Fitting a nanobody to a helical face of a DUF1330 protein

How do you grip a surface where oily rings sit right beside charges? The target here, a DUF1330 domain-containing protein from Pseudomonadota, offers a mostly helical site that mixes aromatic side chains and a leucine with lysines, glutamates and histidines. A nanobody has to cover the greasy parts without leaving the polar groups short of partners.

The target sequence: MLTKAYIIGNNTIIKKKEYAEYAAKVPQTLKKYNGRFLARGGDTVTLDGEPTGNRNVIIEFPSFEMAKAWYFSKEYQEVVHKRLHNADGYLLIAEGINDGE

The starting nanobody: QVQLQESGGGLVQSGGSLRLSCAASRNISSFFFMGWYRQAPGNQRELVASINGYGITDYVDSVKGRFTISRDIAENTVYLQMNSLNPEDTAVYYCKGLEYRDYRTYHYWGKGTQVTVSS

Co-folded model of the target and the binder:
């Protein structure tokens, strides 16, 4: 049974219109890789600490390899620079836990 | 590891052109991102131009139409052609490369090259 994996993104949007063009294109890039949003820039409540970014995204993938394949795919790489030039922050892949068989 | 070496900076009159080069110590075909950043005194480092592993490029608005990023994989070099320079382009320009291998992202920075545009 493959362990699921999660893209975790935390960004501060610098240019809202340009970032929105990126964000609008991301869902179609996920389809081939069975990615699905679990959180997508919704409201947040800071419980402790000092968060650095104002937009949080979580995307679930069936495996680490599928999350990796999505990030390096031509489909995603065609739009990723719109995030890199218009927001400050990061994406990372986090390995999940797998209770299923 | 990989070393990146910038060259081509210098002093140029407003309206002039420069071509920056970033030579890598080994094959850049494994890089999924290469970019040029610049930093003027008192400012944060800014991503100015980028090219990814598919050859797709993008630019910050202030340089669109004036700067062109390109790469030559056979020469392991990334270029920044800078046309119609103005004094606001004065900065230290840094080359950056990103390589993914062994479940890690490796970050490589050059030491920078000074570009000075006089009025």
């Amino acid at each position: 049974m493959l362990t699921k994996a999660y893209i975790i993104g935390n960004n501060t949007i610098i240019k809202k219109k340009e970032y929105a063009e990126y964000a609008a294109k991301v869902p179609q890039t996920l389809k081939k890789y069975n990615g699905r949003f679990l959180a997508r820039g919704g409201d947040t409540v800071t419980l402790d600490g000092e968060p650095t970014g104002n937009r949080n995204v979580i995307i679930e993938f069936p495996s680490f390899e599928m999350a990796k394949a999505w990030y390096f795919s031509k489909e995603y790489q065609e739009v990723v620079h719109k995030r890199l030039h218009n927001a400050d922050g990061y994406l990372l892949i986090a390995e999940g836990i797998n209770d299923g068989e | 590891q990989v070393q990146l070496q910038e060259s081509g900076g210098g002093l140029v009159q407003s309206g002039g052109s420069l071509r920056l080069s970033c030579a890598a110590s080994r094959n850049i075909s494994s890089f999924f991102f290469m970019g040029w950043y610049r930093q003027a005194p008192g400012n944060q480092r800014e991503l100015v131009a980028s090219i990814n592993g598919y050859g797709i490029t993008d630019y910050v608005d202030s340089v669109k139409g004036r700067f062109t990023i390109s790469r030559d994989i056979a020469e392991n070099t990334v270029y920044l052609q800078m046309n119609s320079l103005n004094p606001e382009d004065t900065a230290v320009y840094y080359c950056k490369g990103l390589e993914y291998r062994d479940y890690r992202t490796y970050h490589y920075w050059g030491k920078g090259t000074q570009v000075t545009v006089s009025s």

Residues are numbered sequentially along each chain, with no antibody numbering scheme. Every structure and binding effect below is computed rather than measured. Each step tests a mutation on the working design, meaning the best one so far.

Step 1. With S50D, the complex is predicted to hold about as well as before. The nanobody's S50, in CDR2, hydrogen-bonds to target H85. Aspartate keeps that bond and also meets target H81, which picks up contacts from the nanobody's N52 and I56 too. A carboxylate is a natural partner for histidine, but the cost of taking it out of water may cancel the gain. S50 stays.

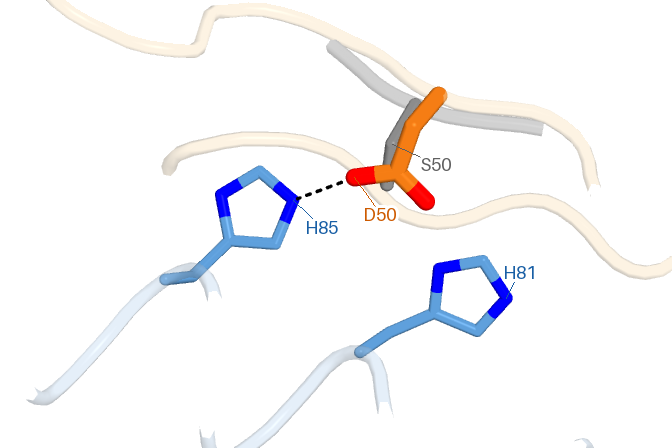
S50D near target H81 and H85, with the old side chain in gray, the new one in orange and target residues in blue. Throughout, dashed lines are the polar contacts of just the one model drawn; the description keeps to bonds found in a majority of the models.

Step 2. If Y54R goes ahead, the working design is expected to remain much the better binder. In CDR2, Y54 lies against target S73, K74 and Q77 and hydrogen-bonds to the backbone of F72 and K74. The arginine variant has no reliable pose, so we can only infer that a flexible cation beside K74 is a poor substitute for that fitted ring.

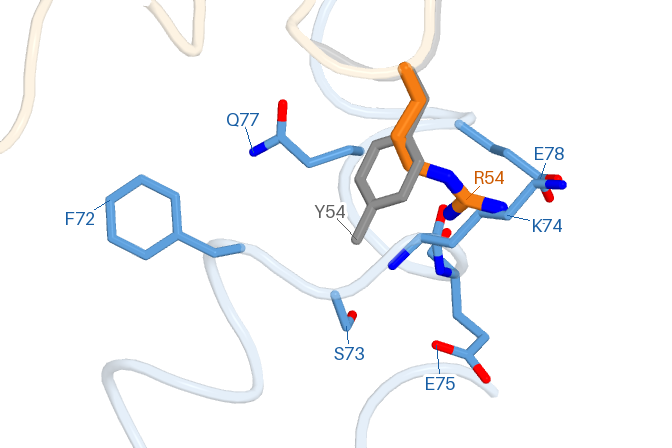
The Y54R variant laid onto the earlier design's pose, near target F72, S73, K74 and Q77.

Step 3. The I56K variant is predicted to be far less able to bind. I56, also in CDR2, rests against target E78 and H81. Lysine could in principle pair with the glutamate, but no dependable complex emerges. The compact, branched shape of isoleucine may matter more here than an opposite charge.

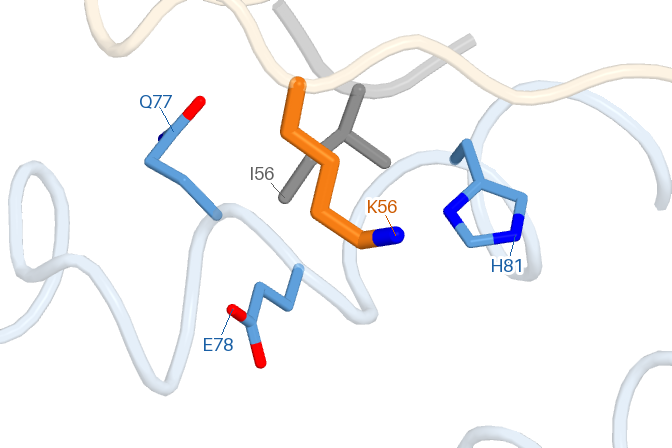
I56K beside target Q77, E78 and H81.

Step 4. Owing to N52T, the modelled complex weakens sharply. The CDR2 residue N52 hydrogen-bonds to the backbone of target Q77. With threonine, the nanobody's placement becomes uncertain. Threonine is polar too, but its hydroxyl sits closer to the main chain and may not reach as the amide does.

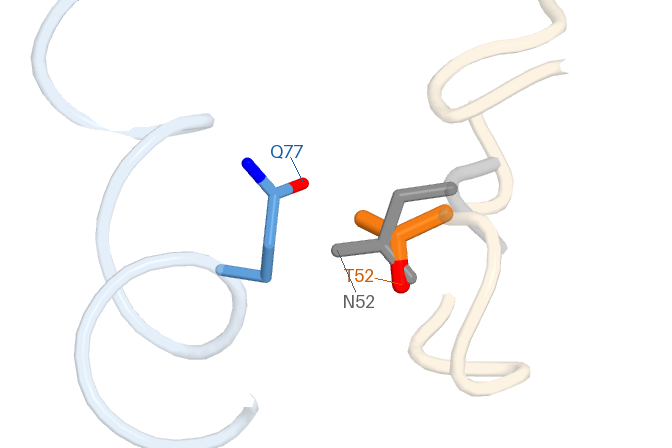
N52T next to target Q77.

Step 5. Should F32K go ahead, the working design is predicted to outperform it by a wide margin. F32, in CDR1, nestles against the target's Y71 and F72. The lysine variant finds no convincing pose, plausibly because it removes a ring from an aromatic cluster and brings a charge in its place.

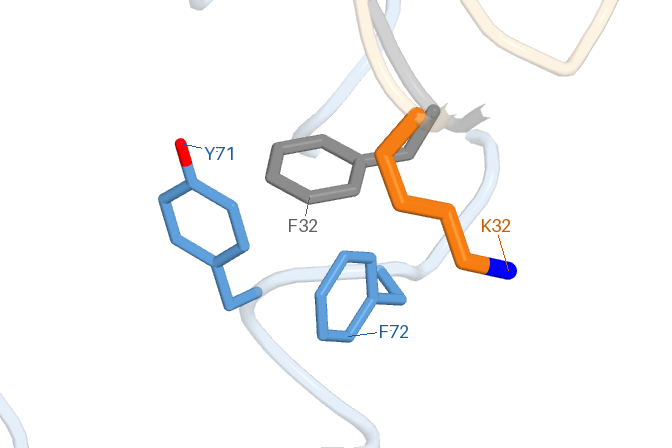
F32K facing target Y71 and F72.

Step 6. The I56L variant is expected to bind far less well. Leucine has the same atoms as isoleucine, yet the fit against target E78 and H81 gives way to an uncertain pose. Being hydrophobic seems insufficient at this CDR2 position, and where the side chain branches may be what counts.

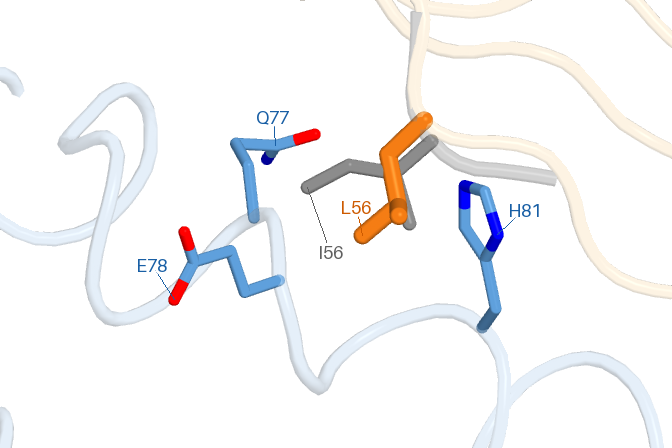
I56L alongside target Q77, E78 and H81.

Step 7. With S50E, the predicted complex becomes much weaker. Serine's hydrogen bond to target H85 is traded for a model with no trustworthy placement. Since aspartate is tolerated, charge alone is an unlikely culprit. Glutamate's extra carbon may make it too long for the space.

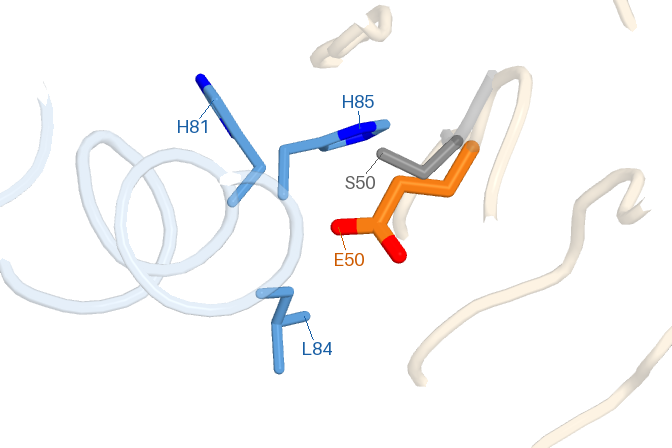
The S50E variant laid onto the earlier design's pose, near target H81, L84 and H85.

Step 8. If S50T goes ahead, the working design is expected to stay the better binder. Threonine retains the hydroxyl that serine offers target H85, but its pose is unresolved. The added methyl may crowd the spot. Position 50 seems to prefer a short side chain without a branch at its first carbon.

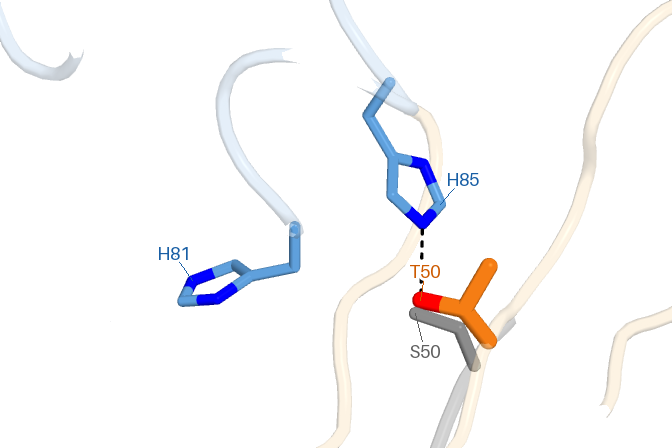
S50T by target H81 and H85.

Step 9. The F32Y variant is predicted to be better able to bind. Tyrosine keeps this CDR1 ring against target Y71 and F72. Elsewhere, the nanobody's D58 gains a hydrogen bond to target H81, while its Y103 loses touch with target F64 and E65. The new hydroxyl has no evident partner, so the contacts do not fully explain the gain. F32Y joins the working design.

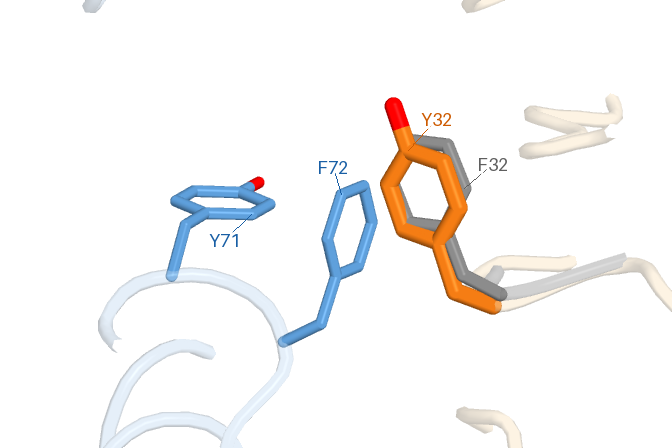
F32Y against target Y71 and F72.

Step 10. Owing to Y32R, the computed complex weakens greatly. The tyrosine's contact with target Y71 and F72 is replaced by a pose too uncertain to read. Arginine can stack on rings, but its result echoes lysine's, suggesting that this patch prefers a neutral aromatic partner.

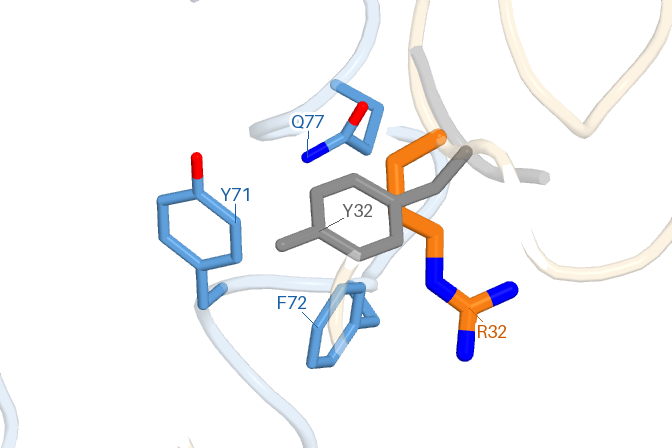
Y32R near target Y71, F72 and Q77.

Step 11. Were Y54W adopted, the working design would be the stronger predicted binder by far. Tryptophan preserves aromatic character in CDR2 but yields no credible pose. It is bulkier and lacks tyrosine's hydroxyl, so it probably cannot reproduce the bonds to the target backbone at F72 and K74.

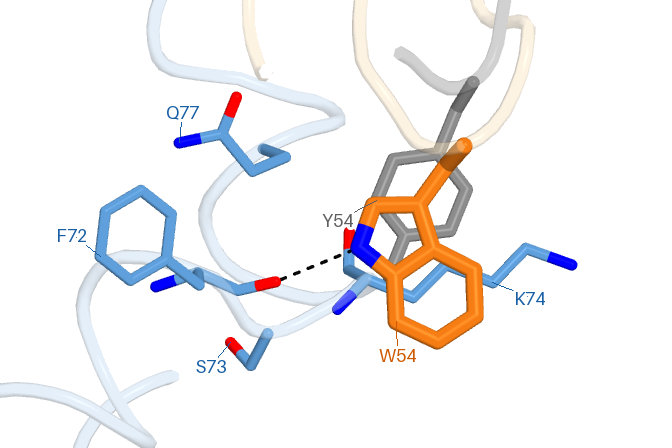
Y54W beside target F72, S73, K74 and Q77.

Step 12. The Y103R variant is expected to leave the nanobody better able to bind. In the working design, this CDR3 tyrosine only hydrogen-bonds through its backbone to target K68. Arginine instead lies along target F64 and forms a salt bridge with E95, on a strand. Its long stem and charged tip seem well suited to a ring with an acid nearby. Y103R is carried forward alongside F32Y.

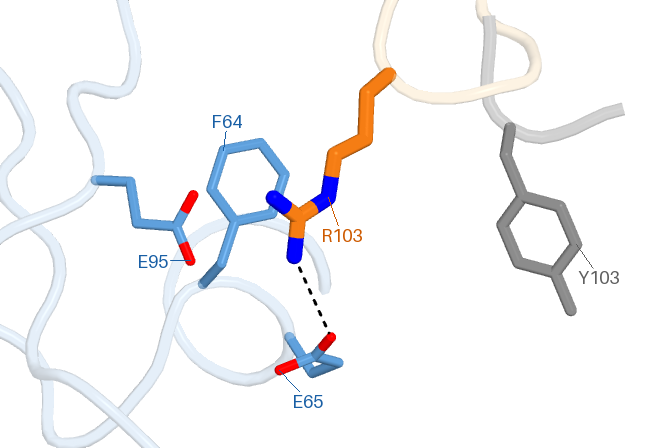
Y103R near target F64, E65 and E95, with the old binder laid onto the new pose.

Step 13. With Y32W, the predicted complex loses much of its strength. Tryptophan still touches target Y71 and F72, but the nanobody's I56 loses contact with target H81 and its D58 loses the hydrogen bond there. The larger ring in CDR1 may shift the whole nanobody enough to loosen CDR2.

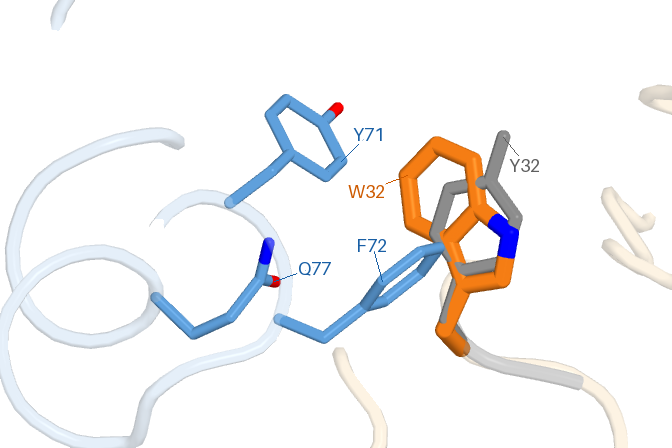
Y32W by target Y71, F72 and Q77.

Step 14. If I56H goes ahead, the working design is predicted to remain far superior. Isoleucine touches both E78 and H81 on the target, whereas histidine reaches only H81. After lysine and leucine, this again suggests that the position depends on isoleucine's particular shape.

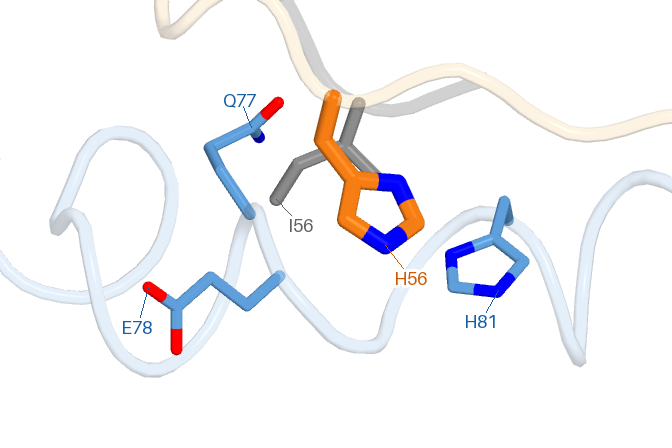
I56H next to target Q77, E78 and H81.

Step 15. The R103N variant is computed to be less able to bind. Asparagine gives up the contact with target F64 and the salt bridge to E95, and merely grazes K68. Short and neutral, it appears to lack both the reach and the charge that this part of CDR3 can use.

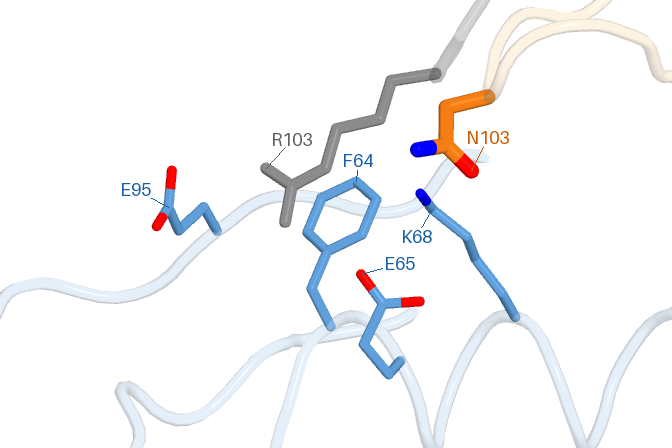
R103N among target F64, E65, K68 and E95.

Step 16. Owing to D58P, the modelled complex weakens severely. D58, in CDR2, hydrogen-bonds to target H81 and sits against both H81 and H85. Proline only touches H81. The nanobody's S50 also loses H85, and its Y32 loses Y71. Proline has no carboxylate and constrains the backbone, which may explain why the disruption spreads.

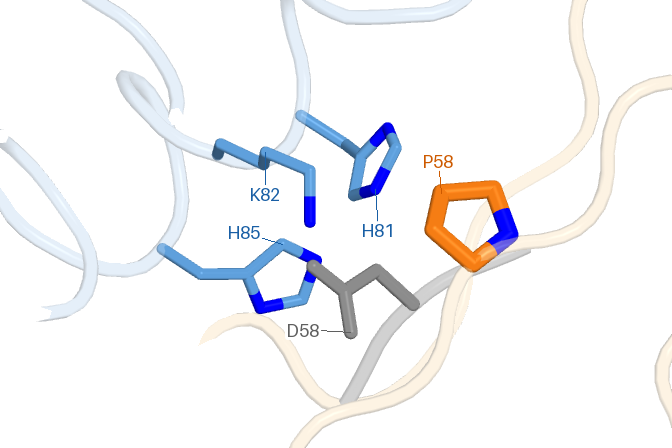
D58P near target H81, K82 and H85.

The best design overall is F32Y+Y103R. It is predicted to bind far better than the starting nanobody, though its modelled interface is only moderately confident.

The final sequence: QVQLQESGGGLVQSGGSLRLSCAASRNISSFYFMGWYRQAPGNQRELVASINGYGITDYVDSVKGRFTISRDIAENTVYLQMNSLNPEDTAVYYCKGLEYRDRRTYHYWGKGTQVTVSS

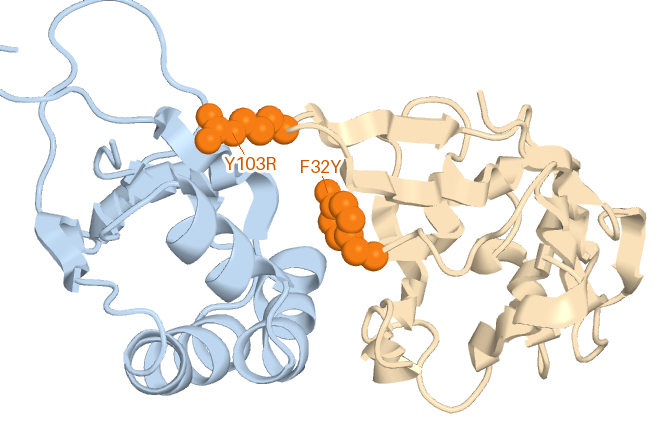
The whole final complex, with the target in pale blue, the nanobody in pale orange and the side chains that differ from the start as orange spheres.

So what does this target want? The predictions favor a neutral, single-ring aromatic at nanobody position 32, preferably tyrosine, against target Y71 and F72. At position 103 they favor arginine, long enough to cover target F64 and pair with E95.

In CDR2 they favor the residues already there: Y54 and N52 to bond with the target backbone, I56 against target E78 and H81, and D58 beside the histidines. Position 50 suits a short polar partner for target H85, either serine or aspartate.

Other nanobody contacts are untested. F33 and framework L47 cover target L84, and Y100 meets target K68 and F72. Framework D61 pairs with target K15, though it also lies near the like-charged E18.

The predictions argue against positive charges at 32, 54 and 56, tryptophan at 32 or 54, glutamate or threonine at 50, proline at 58 and asparagine at 103. Even mild-looking swaps such as I56L and N52T fare poorly, so in these models a side chain's shape deserves as much care as its chemical class.